The target is the restriction system protein Mrr-like N-terminal domain-containing protein from Bacteria candidate phyla.

Target sequence: MQKNSTKIANFSVNDLILFCIHSIVLNSEQCSFERLVKECFTLFPDTLKFSRYPIWPDSRKLDRPLRALRSEKLIIGDSKNYFILTKTGEEKALEVAKSLRQGKLL

Starting binder: SARDELFDDFTRLFRTIRRLLARGASEFTDDHIDILAAKAYFLRQRARQAGSEELLRRARAFFRRLRRVAA

Predicted structure:
Amino acid sequence: MQKNSTKIANFSVNDLILFCIHSIVLNSEQCSFERLVKECFTLFPDTLKFSRYPIWPDSRKLDRPLRALRSEKLIIGDSKNYFILTKTGEEKALEVAKSLRQGKLL
Amino acid sequence: SARDELFDDFTRLFRTIRRLLARGASEFTDDHIDILAAKAYFLRQRARQAGSEELLRRARAFFRRLRRVAA
């Protein structure tokens, strides 16, 4: 249990990635894999950094979470094109955002 | 640079509010406020780590804008 490795202890990596996908789409941007890596590293750098080179993202950390999100029908698409949220995925991402706001985001 | 990228990220947040409001005030919901507030919080944390008063002022301006829209 790596609670100290994230400041957002009540959220899985999957939840945070789902939130990032929604954030990109809300910006009217296409959620390519590369754009998602940038967003996740911008918002949650400690989750994605290389242990030896912490200023660089380790995009491999997205592979398993993205497979899980697709398997749960929360997103569709793939790393060679782009991702979009399903209706259920949008609802879950919103739940994450509400919880982040209630957890003293300000 | 990292500071320039953060400034661009805040600029995009302001554009997103403007774009959503242009679709109609009823299209700008509490759901949008939750997403934008959470993202701005993380960007403010990055602005603090960068030690940039300009970026922190930008963050404060964004939260003021968001509160006015939410009212």

All structures and changes in binding here were predicted by a computational model, not measured.

## Variant 1: Y41V and R46Y

In the binder's second helix, Tyr41 rested on target Leu105, while Arg46 touched target Pro45 and hydrogen-bonded to the backbone of target Leu43. Swapping both was predicted to impair binding. The variant could not be placed reliably, and either lost side chain may have mattered. The starting design remained the parent for the next swap.

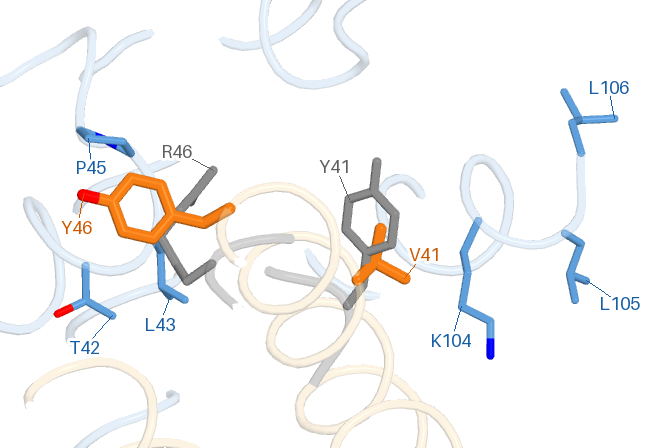
Y41V and R46Y near target Leu43, Pro45 and Leu105, with old side chains gray, new ones orange and target residues blue. In every panel, a dashed line is a polar contact in that particular model; a bond that most other predictions lack is treated as absent in the text.

## Variant 2: I35V

Binder Ile35, in helix 2, lay against target Phe19, His22, Leu26, Leu94 and Ala97. With valine, predicted affinity was higher, and this variant became the parent. Val35 touched target Phe19, Ser23 and Leu26, and contacts along binder helix 1 rearranged. Being one carbon smaller, valine may have fitted this largely nonpolar patch more comfortably.

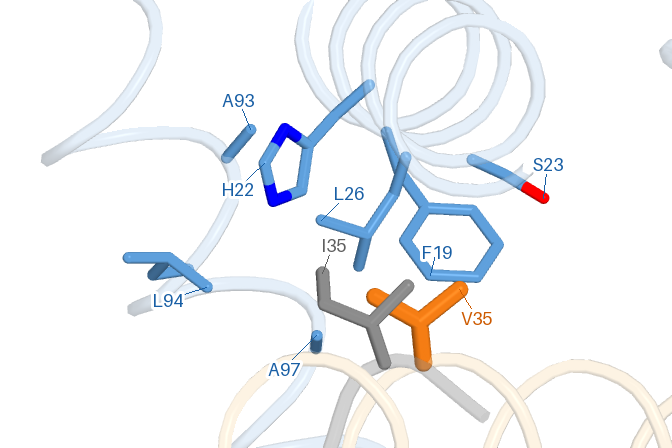
I35V among target Phe19, His22, Ser23, Leu26, Leu94 and Ala97.

## Variant 3: D31L

Early in helix 2, binder Asp31 touched target Leu94. Leucine was expected to hurt badly and was dropped. No dependable model of the complex emerged. Although a nonpolar neighbor might seem to invite leucine, aspartate often stabilizes the start of a helix and may have done so here.

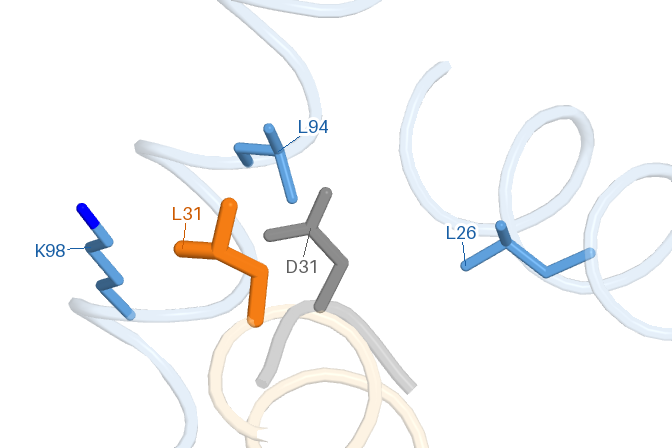
D31L near target Leu26, Leu94 and Lys98.

## Variant 4: R12L and D34N

Binder Arg12, in helix 1, sat near the similarly charged target Lys38. In helix 2, binder Asp34 touched target Ala97 and Lys98 and formed a salt bridge with target Arg101. The two swaps were predicted to improve binding, and both were kept.

Leu12 made no consistent contact, while Asn34 touched target Ala97 and hydrogen-bonded to Arg101. The pair may have relieved repulsion while preserving a polar link, but neither swap was tested alone.

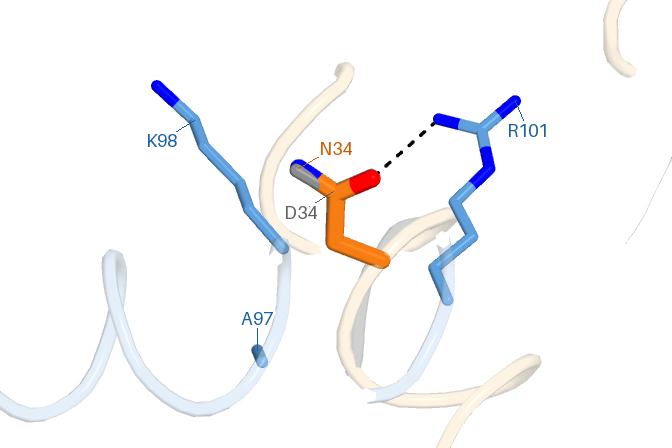
D34N beside target Ala97, Lys98 and Arg101.

## Variant 5: R23T, R44N and Q45M

Binder Arg23, in helix 1, grazed target Ser28. In helix 2, binder Arg44 lay against the positive target Lys104, and binder Gln45 touched target Asn4. Predicted affinity was far lower after these swaps, so the parent stayed. Any benefit from removing a like-charge pair was apparently outweighed, though without a trustworthy structure the cause was unclear.

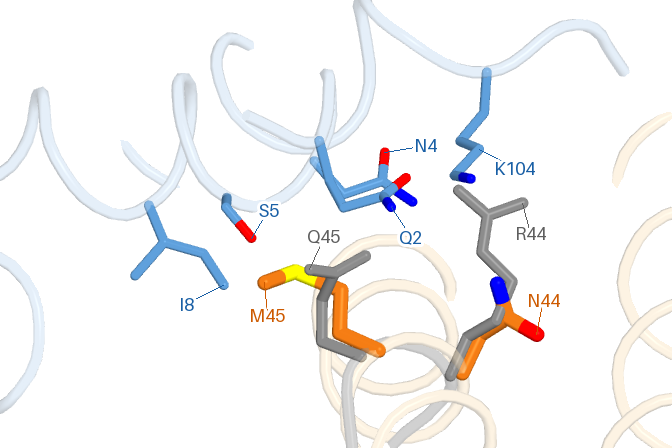
R44N and Q45M overlaid on the parent's pose, near target Asn4 and Lys104.

## Variant 6: T11N and A38V

Binder Thr11, in helix 1, had no regular target partner, whereas Ala38, in helix 2, met target Phe19 and Leu100. Predicted affinity was essentially unchanged, and neither swap was kept. Asn11 stayed off the target, and Val38 added target Arg101 to alanine's partners. The binder shifted, with gains and losses of contact that may have cancelled out.

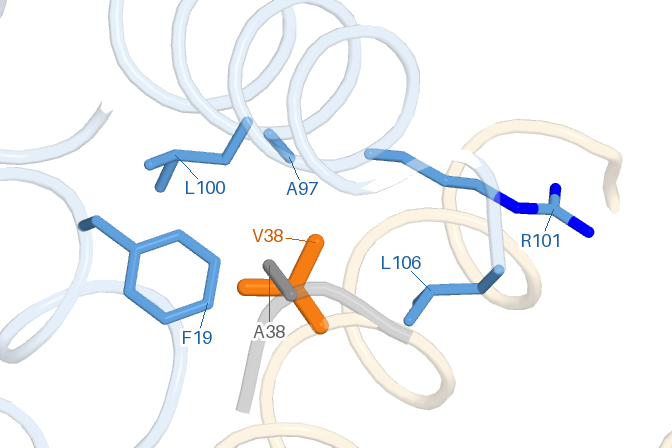
A38V beside target Phe19, Leu100 and Arg101.

## Variant 7: V35I

Binder Val35, which touched target Phe19, Ser23 and Leu26, was returned to isoleucine. The reversal was predicted to diminish binding, so valine stayed. Ile35 reached target His22, Leu94 and Ala97 again but lost Phe19. Valine had now been favored in two backgrounds, suggesting that fit mattered more here than reach.

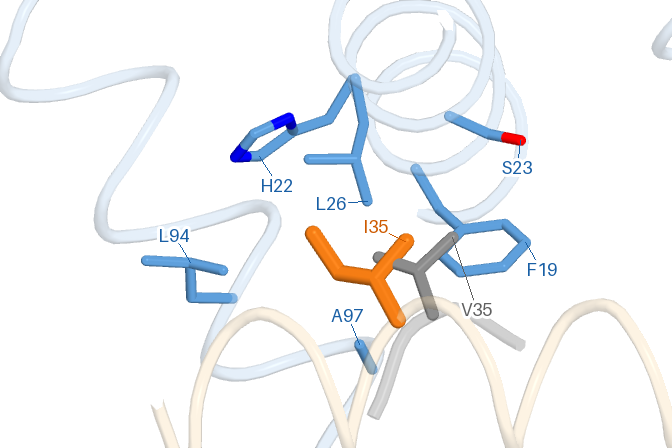
V35I among target Phe19, His22, Ser23, Leu26, Leu94 and Ala97.

## Variant 8: N34L

Binder Asn34 touched target Ala97 and hydrogen-bonded to target Arg101. Leucine was predicted to impair binding severely and was discarded. It lay against target Ala97, Lys98 and Arg101, but its side chain could not form a hydrogen bond. Nonpolar contact was probably a poor substitute beside these charged residues.

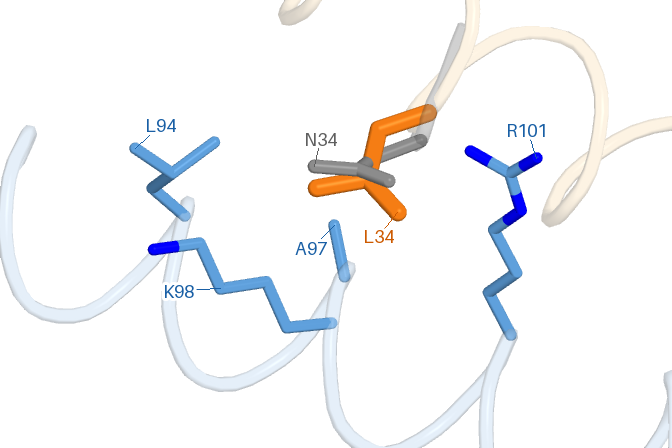
N34L beside target Ala97, Lys98 and Arg101.

## Variant 9: H32N

Binder His32, in helix 2, leaned on target Leu26. Asparagine was predicted to boost binding, making this the new parent.

Asn32 only brushed that leucine, but the binder settled differently. Its Asp9 gained a salt bridge to target Lys38, its Leu12 met target Asn27, and its Thr16 met target Leu26, while helix 2 gave up some nonpolar contacts. The smaller side chain may have let helix 1 engage more closely.

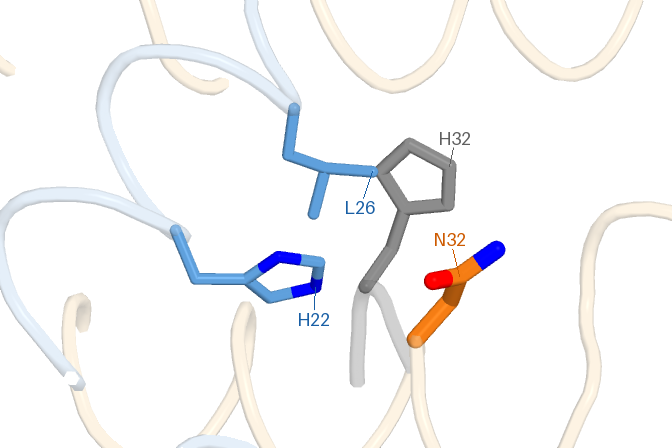
H32N near target His22 and Leu26.

## Variant 10: E5D

Binder Glu5, in helix 1, made only glancing contact with target Lys38. Shortening it to aspartate was expected neither to help nor to hurt, and the parent was retained. Asp5 kept the same charge and marginal contact, which likely explained the indifference.

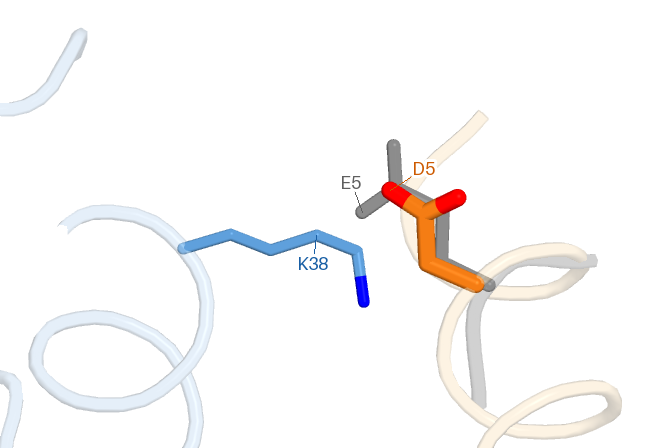
E5D near target Lys38.

## Variant 11: N34I and L36N

Binder Asn34 now touched target Ala97, Lys98 and Arg101, hydrogen-bonding to the last. Nearby, binder Leu36 rested on target Leu26. The double swap gave much lower predicted affinity and was rejected. Its placement was uncertain, but isoleucine could not supply the side-chain hydrogen bond, and asparagine was a less natural partner for leucine. Either could have contributed.

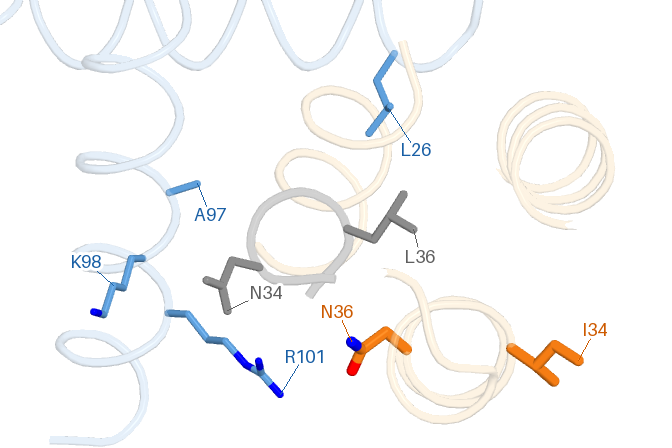
N34I and L36N overlaid on the parent's pose, near target Leu26, Ala97, Lys98 and Arg101.

## Variant 12: N34Y

Binder Asn34, still hydrogen-bonded to target Arg101, was next swapped for tyrosine. This was predicted to diminish binding sharply, and asparagine stayed. Tyr34 touched target Lys98 and Arg101 but lost the hydrogen bond and the contact with target Ala97. Together with the leucine and isoleucine variants, this suggested a preference for a compact polar residue.

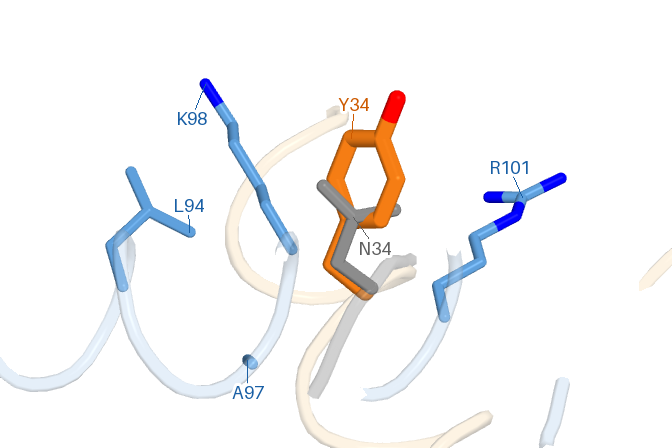
N34Y beside target Ala97, Lys98 and Arg101.

## Variant 13: K39R

Binder Lys39, in helix 2, formed a salt bridge with target Glu39 and a hydrogen bond with target Ser23. It also touched target Leu43 and sat near the positive target Arg35. With arginine, predicted affinity was lower, so the parent stood. Arg39 had all the same partners, leaving the decline unexplained by contacts.

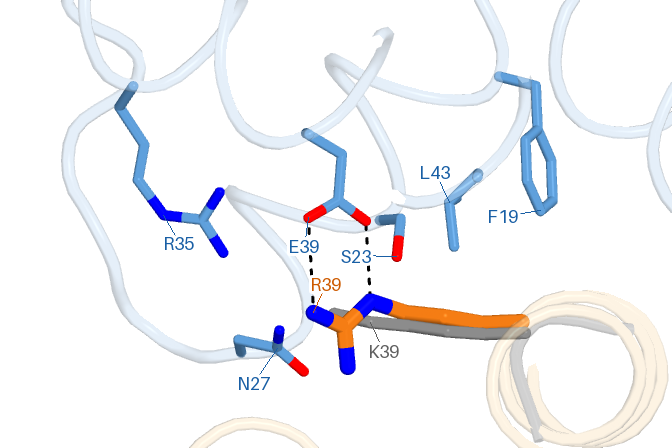
K39R among target Ser23, Arg35, Glu39 and Leu43.

## Variant 14: L21A, F28L and K39R

The same swap opposite target Glu39 was combined with changes to binder Leu21, in helix 1, and Phe28, in the following loop, neither of which steadily touched the target. Together, the three were expected to help, and all passed into the new parent.

Ala21 and Leu28 stayed off the target, and Arg39 kept lysine's partners. Binder Arg19 moved its hydrogen bond from the backbone of target Asn27 to that of Leu26, against which binder Asn32 now settled. Since K39R alone was unfavorable, one or both added swaps apparently made the difference, perhaps by adjusting how the binder's helices sat together.

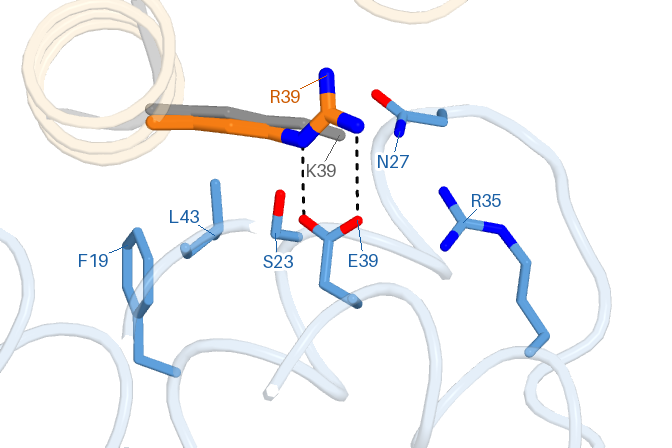
K39R in the triple variant, among target Ser23, Arg35, Glu39 and Leu43.

## Variant 15: Q45E

In this parent, binder Gln45, in helix 2, had no lasting target contact. Glutamate left predicted affinity about level and was not adopted. Glu45 did hydrogen-bond to target Asn4, but such a bond competes with water and may have offered little net gain.

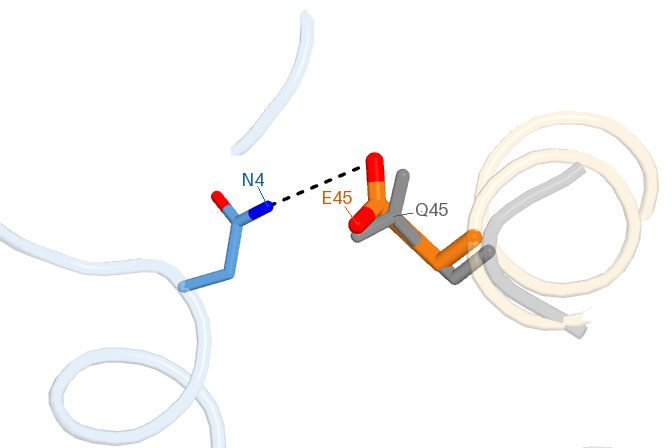
Q45E beside target Asn4.

## Variant 16: T16S, F42Y and R67L

Binder Thr16, in helix 1, touched target Leu26 and hydrogen-bonded to target Asn27. Binder Phe42, in helix 2, nestled among target Ile8, Leu43, Phe44 and Leu100, while binder Arg67, in helix 3, had no steady target partner. The combination was predicted to impair binding greatly and was set aside.

Ser16 kept the hydrogen bond but lost target Leu26, Tyr42 kept phenylalanine's neighbors, and Leu67 stayed off the target. Losing threonine's methyl group or placing a hydroxyl in a nonpolar pocket could have been costly, though the three effects could not be separated.

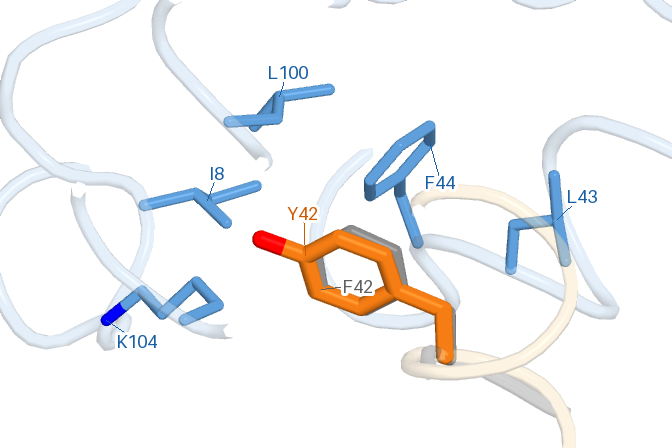
F42Y among target Ile8, Leu43, Phe44 and Leu100.

## The final design and the target's preferences

Variant 14 was the best overall, with far higher predicted affinity than the start and a confidently modelled interface. It carried R12L, L21A, F28L, H32N, D34N, I35V and K39R.

Final binder: SARDELFDDFTLLFRTIRRLAARGASELTDDNINVLAARAYFLRQRARQAGSEELLRRARAFFRRLRRVAA

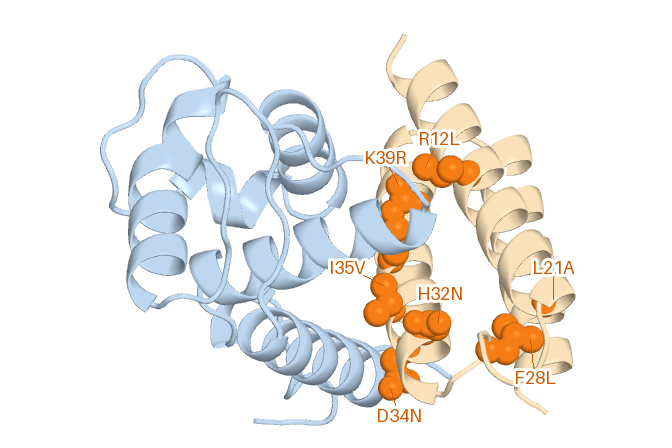
The final complex, with the target pale blue, the binder pale orange and side chains that differ from the start as orange spheres.

The predictions favored a binder whose second helix carried most of the interface. Its Val35 and Leu36 covered target Leu26, its Ala38 met target Phe19 and Leu100, and its Phe42 occupied the nonpolar pocket around target Phe44. Polar links came from a compact Asn34 facing target Arg101, a positive residue at binder position 39 facing target Glu39 and Ser23, and Arg46 reaching the target backbone. Helix 1 added an acidic Asp9 opposite target Lys38, with Thr16 and Arg19 hydrogen-bonding around target Leu26 to Ser28.

Single swaps in the binder favored valine over isoleucine at 35, asparagine over histidine at 32, and lysine over arginine at 39, where arginine advanced only alongside L21A and F28L. The predictions most clearly argued against leucine at 31 and bulky nonpolar or aromatic residues at 34. Combined swaps also suggested caution in replacing binder Thr16, Leu36, Tyr41, Phe42, Arg44 or Arg46, although none was tested alone.